# Substitutions in a minibinder against a GyrI-like protein

The starting design is a 63-residue, two-helix minibinder set against a GyrI-like domain-containing protein from Actinomycetes.

Target sequence: MPQIIELPERPYVGVRRTITMTTFGLVADRIGEIIGWLAERGVPIAGAPFLRYESIDLAADRLVVQAGVPVPEPVEAEGDLFAATLPAGRYATVTHHGHPDELRHVIESLLKWGAEQGLEWDMTEKDGAEHWGCRLELFQTDPRVEPDPHNWDTDLQFRLA

Starting binder: NRRRGLSREGLRHLLAALGRFIEMYERNVKKYEKQGDEEAAEYARERLEYNKELFDEYSELLD

Predicted structure:
Amino acid sequence: MPQIIELPERPYVGVRRTITMTTFGLVADRIGEIIGWLAERGVPIAGAPFLRYESIDLAADRLVVQAGVPVPEPVEAEGDLFAATLPAGRYATVTHHGHPDELRHVIESLLKWGAEQGLEWDMTEKDGAEHWGCRLELFQTDPRVEPDPHNWDTDLQFRLA
Amino acid sequence: NRRRGLSREGLRHLLAALGRFIEMYERNVKKYEKQGDEEAAEYARERLEYNKELFDEYSELLD
Repeated sequence: MPQIIELPERPYVGVRRTITMTTFGLVADRIGEIIGWLAERGVPIAGAPFLRYESIDLAADRLVVQAGVPVPEPVEAEGDLFAATLPAGRYATVTHHGHPDELRHVIESLLKWGAEQGLEWDMTEKDGAEHWGCRLELFQTDPRVEPDPHNWDTDLQFRLA
Repeated sequence: NRRRGLSREGLRHLLAALGRFIEMYERNVKKYEKQGDEEAAEYARERLEYNKELFDEYSELLD
């Protein structure tokens, strides 16, 4: 069931890429690199890795997406890695228990639920593209413990205006 | 070095991300082979292999 929660600023280390629907690997494959980079510096991980969708232009097949790894406190990053914070505020959230292929329908339901509740997303549409303040997909399940992807948990966190 | 700064919790988070992308790439390989898009299929195969190797490597650290 979707919920509205108040979240604080949350520091993370990330990488950003302009990608297409078929090239998520340009950003997603970097999560392991970020975790290794943090480990070399003795920085602990504060939560689940995530994808953060900054802009979505499906007609042009162009997305600006970050991969991020939460940290307990801000760190100085280098190269094309950056340090940032997820903005504080209200988020509409839902945990999907099921196969990741179902996420499109879960997202559609969350957006419909928000409209039915009279909520406004922290999103601006310009020239056919959506620009989100903070739209997250967080990976919660250890596949060694749960190898069946129909039992995986994925958290969605979409910031409200 | 594999154990520099990695906790069991950190490794579990890494494995969660790798597992998710392995599943995605396995499906992408099948999809693009069926569509005859050899360039996209080869990209997905390379990413699948890379992520599987990392998954296996980090899984051994938890054992």

All structures here are computed, and each outcome is inferred from how a structure prediction model scores the interface, not from measurement.

The binder's first helix lies across a largely nonpolar target surface that includes Ile31, Ile35, Pro49 and Phe139, and reaches the target's His99 and Trp152. The second helix forms salt bridges with target Asp29 and Arg144.

Each mutant is built from, and compared with, the best design so far, called the reference. Substitutions are always in the binder.

## R20H

What happens when histidine replaces Arg20 in the first helix?

Prediction: R20H strengthens predicted binding and becomes the reference. Histidine keeps arginine's contacts with target Pro100 and Phe139, but gives up the Glu137 salt bridge, the Thr154 hydrogen bond and contact with Trp152. Binder Phe21 gains target Leu51, while binder Tyr25 no longer rests against target Asp29. A compact ring may suit this partly nonpolar site better than a long, charged chain.

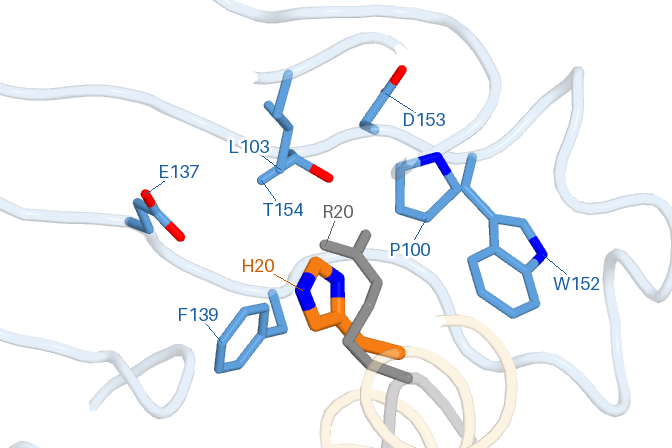
R20H, with the old side chain gray, the new one orange and target residues, including Pro100, Glu137 and Phe139, blue. Only one of the repeated predictions is pictured each time, with dashes for its possible hydrogen bonds; only those that persist from model to model count as bonds in the text.

## E23Y

How does tyrosine fare in place of first-helix Glu23?

Prediction: E23Y is far less likely to bind, by the model. Glutamate hydrogen-bonds to target His99 and lies against Pro149 and Trp152. The mutant cannot be placed reliably on the target, so crowding by the large ring is only a guess.

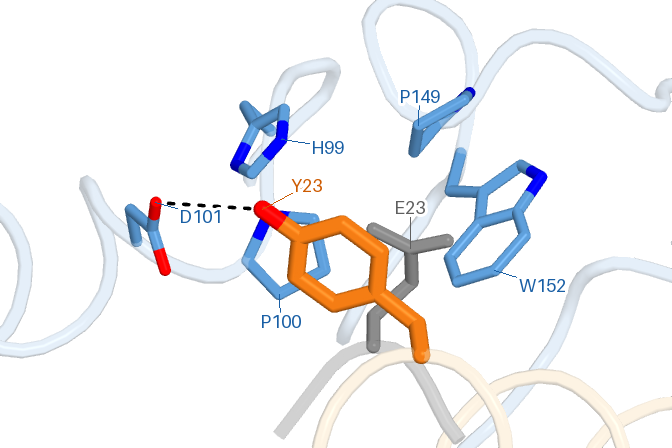
E23Y beside target His99, Pro149 and Trp152.

## E23H

What about histidine at the same position?

Prediction: Predicted binding is weaker with E23H, so Glu23 stays. Histidine preserves the hydrogen bond to target His99, but leans on His99 and Pro100 instead of Pro149 and Trp152. Both substitutions here suggest that glutamate's shape or charge matters.

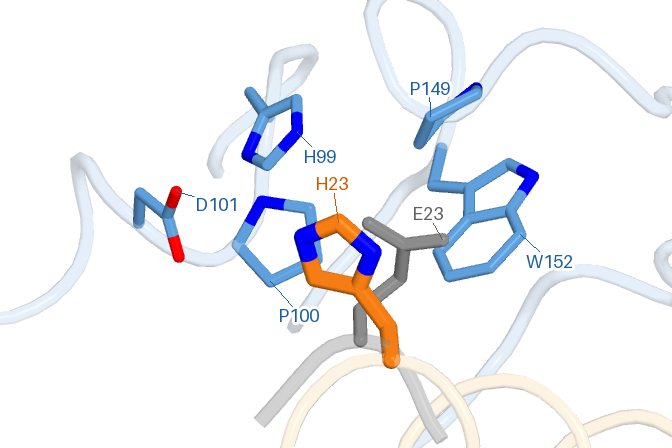
E23H with target His99, Pro100, Pro149 and Trp152.

## L14V

What follows from shortening first-helix Leu14 to valine?

Prediction: L14V is inferior by the score and is dropped. Both side chains touch target Ile35, although binder His13 loses target Ile45 while binder Leu6 gains it. Valine's shorter reach and lower preference for helices could each contribute.

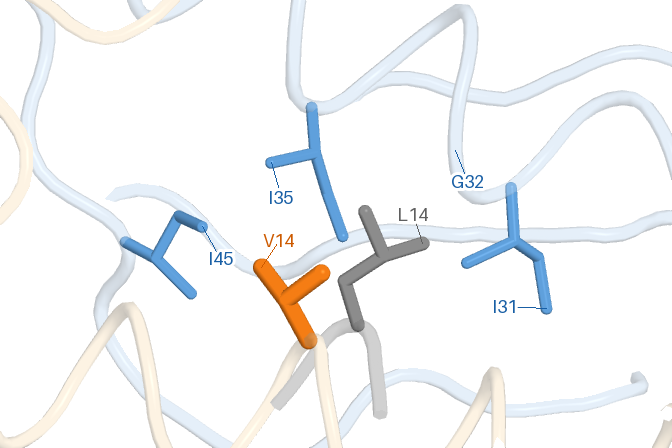
L14V near target Ile31, Gly32 and Ile35.

## G10L

How does the design respond to leucine at first-helix Gly10?

Prediction: G10L makes predicted binding far weaker and is discarded. Glycine only grazes target Ile35 and Ile45. Leucine might seem a natural partner for them, but the model finds no dependable arrangement for the complex, leaving the cause unknown.

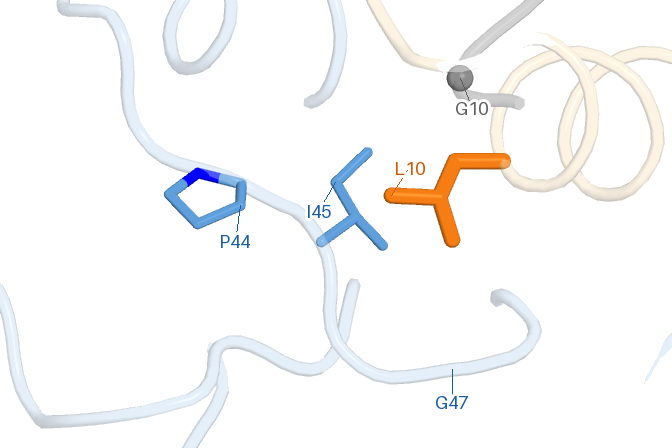
G10L near target Pro44, Ile45 and Gly47.

## Y32F

Does removing the hydroxyl of first-helix Tyr32 matter?

Prediction: Y32F leaves predicted binding about the same, and tyrosine is retained. Either ring rests on target Thr22, suggesting that the hydroxyl adds little.

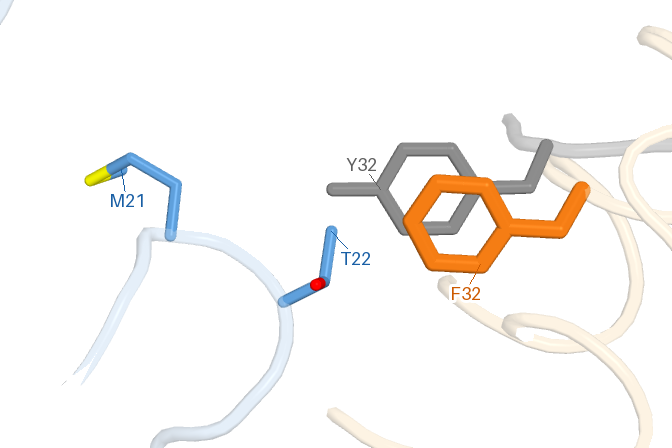
Y32F beside target Met21 and Thr22.

## H13Q

What does glutamine do in place of first-helix His13?

Prediction: By the model, H13Q is less likely to bind, so it is set aside. Histidine lies along a target loop, touching Ile45, Gly47 and Pro49. Glutamine trades Ile45 for Ala48, and its flexible chain may cover the loop less well than a flat ring.

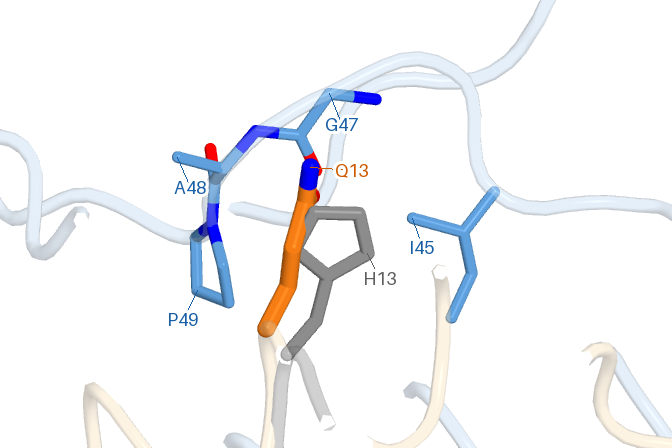
H13Q against target Ile45, Gly47, Ala48 and Pro49.

## H13W

And if His13 becomes tryptophan?

Prediction: H13W is superior by the score and joins R20H in the reference. Tryptophan keeps histidine's contacts and adds target Ala48 and Gln140. Its broader ring plausibly covers more of the loop while bridging to a second one.

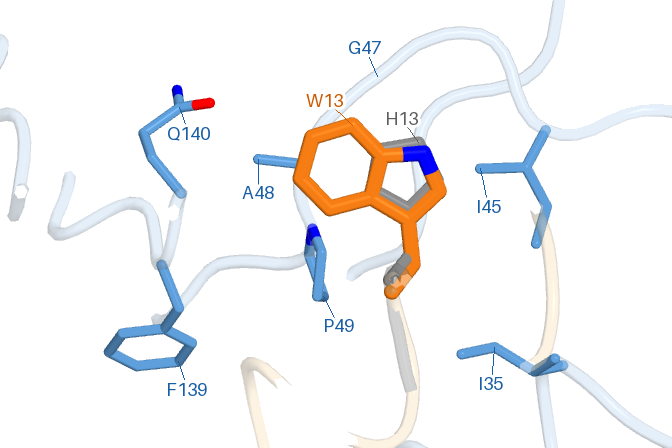
H13W with target Ile45, Ala48, Pro49 and Gln140.

## L18Y

What is the effect of tyrosine at first-helix Leu18?

Prediction: L18Y weakens predicted binding, and leucine stays. Leucine has no consistent target partner, whereas tyrosine hydrogen-bonds to the backbone of target Asp29. That gain does not explain the result; perhaps fitting the ring costs more than the bond returns.

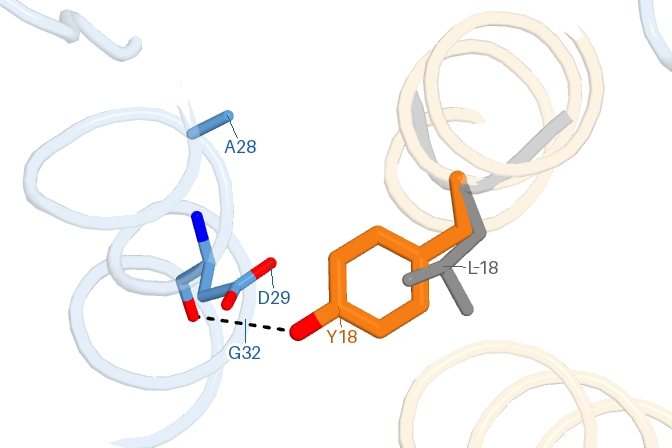
L18Y near target Ala28, Asp29 and Gly32.

## G10D

How does aspartate fare at binder Gly10?

Prediction: G10D is more likely to bind, by the model, and is carried forward. Aspartate settles against target Ile35 and Ile45, which glycine hardly reaches, with no salt bridge appearing. Added contact or a steadier helix may help, but leucine could offer both, so aspartate's particular shape or polarity probably matters.

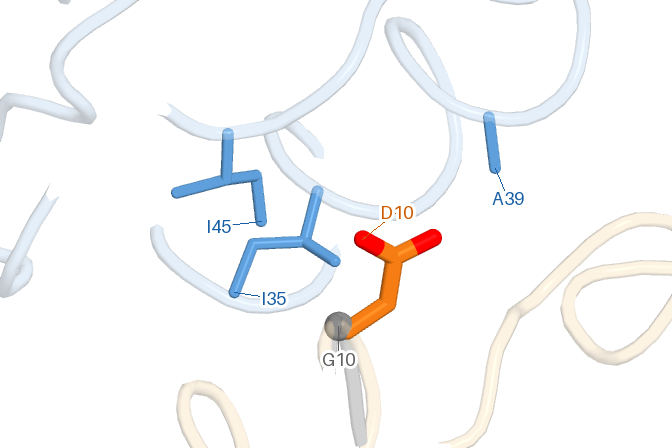
G10D beside target Ile35, Ala39 and Ile45.

## W13H

With binder Asp10 in place, what if Trp13 returns to histidine?

Prediction: Predicted binding is far weaker with W13H, so tryptophan remains. Position 13 loses target Ala48 and Gln140, and new contacts from binder Ala16 and Ala17 apparently do not compensate. This supports the value of a broad ring here.

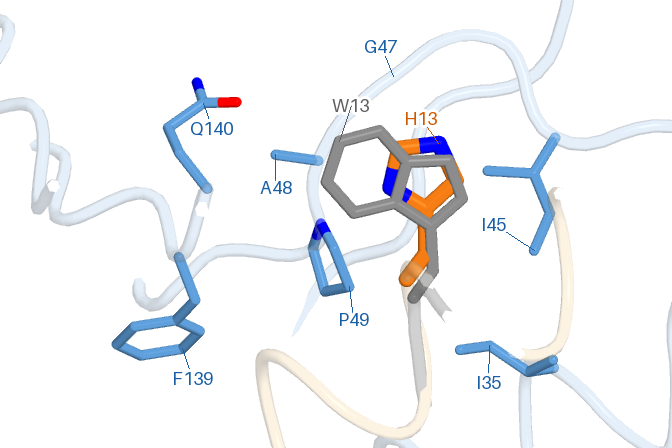
W13H with target Ile45, Ala48, Pro49 and Gln140.

## H20R

What if binder His20 returns to arginine instead?

Prediction: H20R is far inferior by the score, and histidine is kept. Both residues touch target Pro100 and Phe139, but arginine does not recover its original salt bridge, and binder Tyr43 loses target Thr23. These contacts hardly explain so large a drop, though both directions of the swap favor histidine.

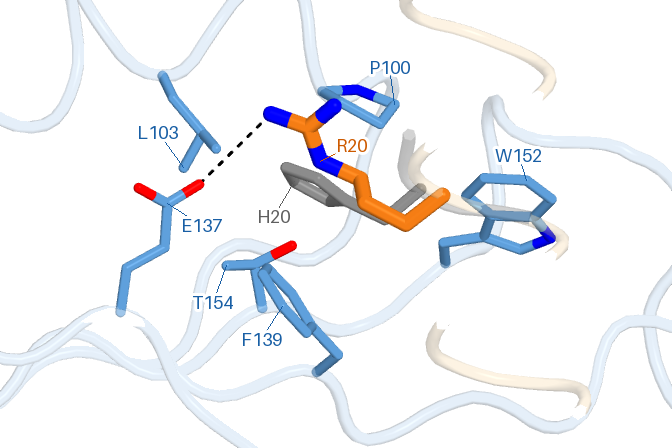
H20R among target Pro100, Glu137, Phe139 and Trp152.

## S59R

What comes of arginine at Ser59 in the second helix?

Prediction: S59R is about level by the score and is not adopted. A backbone hydrogen bond with target Arg144 gives way to packing against that residue. Binder Arg12 trades its salt bridge with target Asp142 for a hydrogen bond to the target's Gln140 backbone. Binder Leu15 gains target Pro143, while binder Arg8 nears the like-charged Arg144. Gains and losses may cancel.

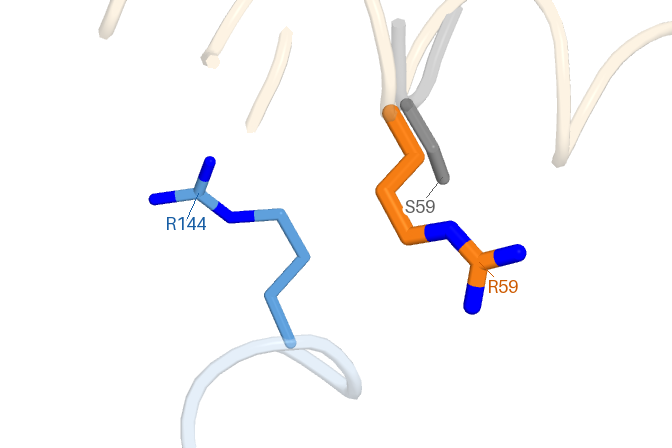
S59R beside target Arg144.

## Y50F

Does removing the hydroxyl of second-helix Tyr50 matter?

Prediction: Y50F is about as likely to bind, by the model, and the reference stands. Neither ring makes lasting contact with the target, which probably explains the indifference.

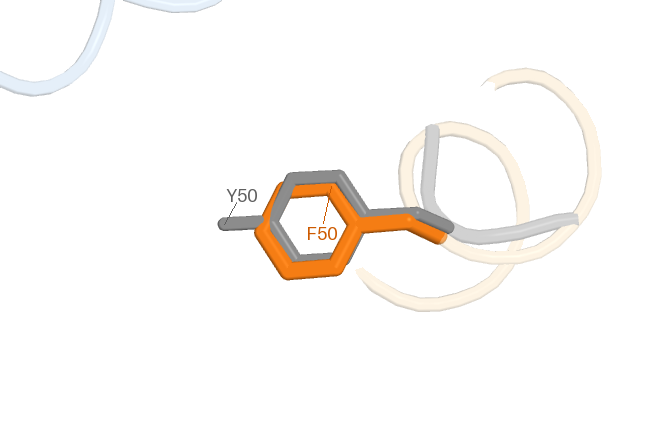
Y50F, with no target residue near enough to draw.

## G5K

What happens with lysine at Gly5, in the binder's opening loop?

Prediction: With G5K, predicted binding is essentially unchanged, so glycine stays. Glycine just brushes target Ala39, while lysine lies against Ala39 and Glu40. Contacts from a flexible loop may be worth little.

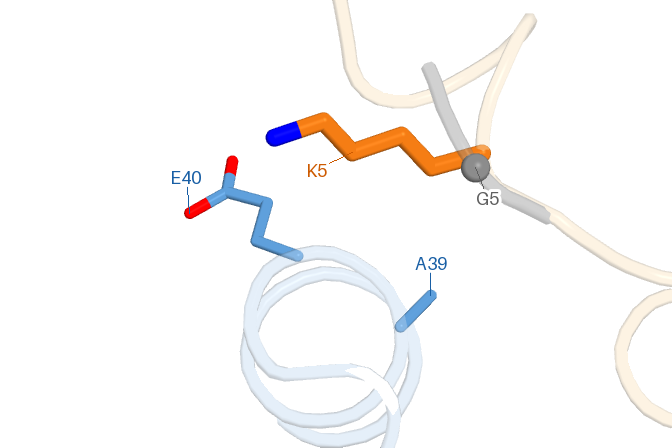
G5K near target Ala39 and Glu40.

## F21W

How does tryptophan fare in place of first-helix Phe21?

Prediction: F21W gives far weaker predicted binding and is rejected. Phenylalanine nestles among target Ala28, Ile31, Leu51 and Phe139. Tryptophan keeps these partners and adds a hydrogen bond to the Ala28 backbone. Elsewhere, binder His20 gains target Trp152 and binder Tyr43 loses target Thr23. The contacts give no clear cause, but the larger ring may strain a snug pocket.

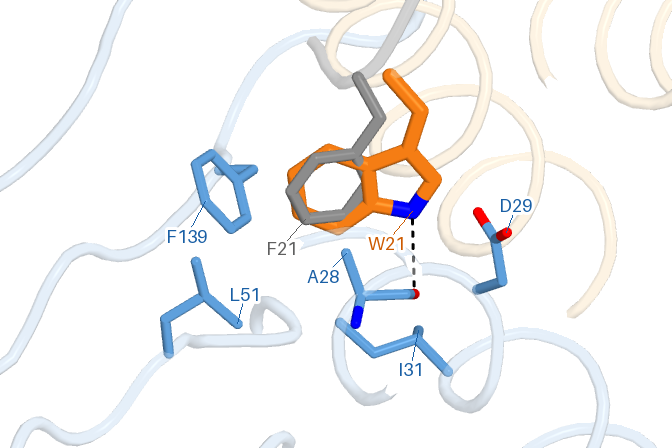
F21W among target Ala28, Ile31, Leu51 and Phe139.

## The final design: G10D, H13W and R20H

The best design carries these three substitutions. Its predicted binding is far stronger than the starting design's, and its interface is modelled with confidence.

Final binder: NRRRGLSREDLRWLLAALGHFIEMYERNVKKYEKQGDEEAAEYARERLEYNKELFDEYSELLD

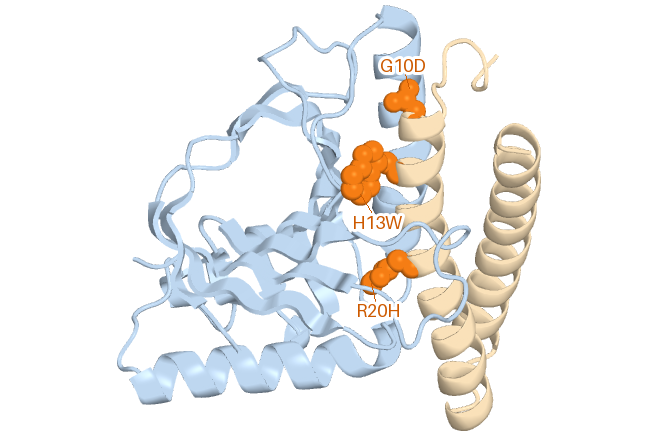
The final complex, with the target pale blue, the binder pale orange and side chains that differ from the start as orange spheres.

## What this target wants from a binder

The predictions favor a first helix with closely fitted side chains. They prefer aspartate at 10 against target Ile35 and Ile45, a broad tryptophan ring at 13 between target Pro49 and Gln140, and leucine at 14 on target Ile35. Further along, they favor a compact histidine at 20 by target Pro100 and Phe139, phenylalanine at 21 in the nonpolar pocket, and glutamate at 23 by target His99.

Binder Tyr25, Arg47 and Asn51 supply polar contacts to target Asp29, though no mutant tests them. Binder positions 5, 32, 50 and 59 tolerate the substitutions tried, without clear gain.

The model disfavors leucine at 10, smaller side chains at 13, valine at 14, tyrosine at 18, arginine at 20, tryptophan at 21, and tyrosine or histidine at 23. An extra hydrogen bond or salt bridge does not ensure stronger predicted binding here; the fit of the whole side chain appears to matter more.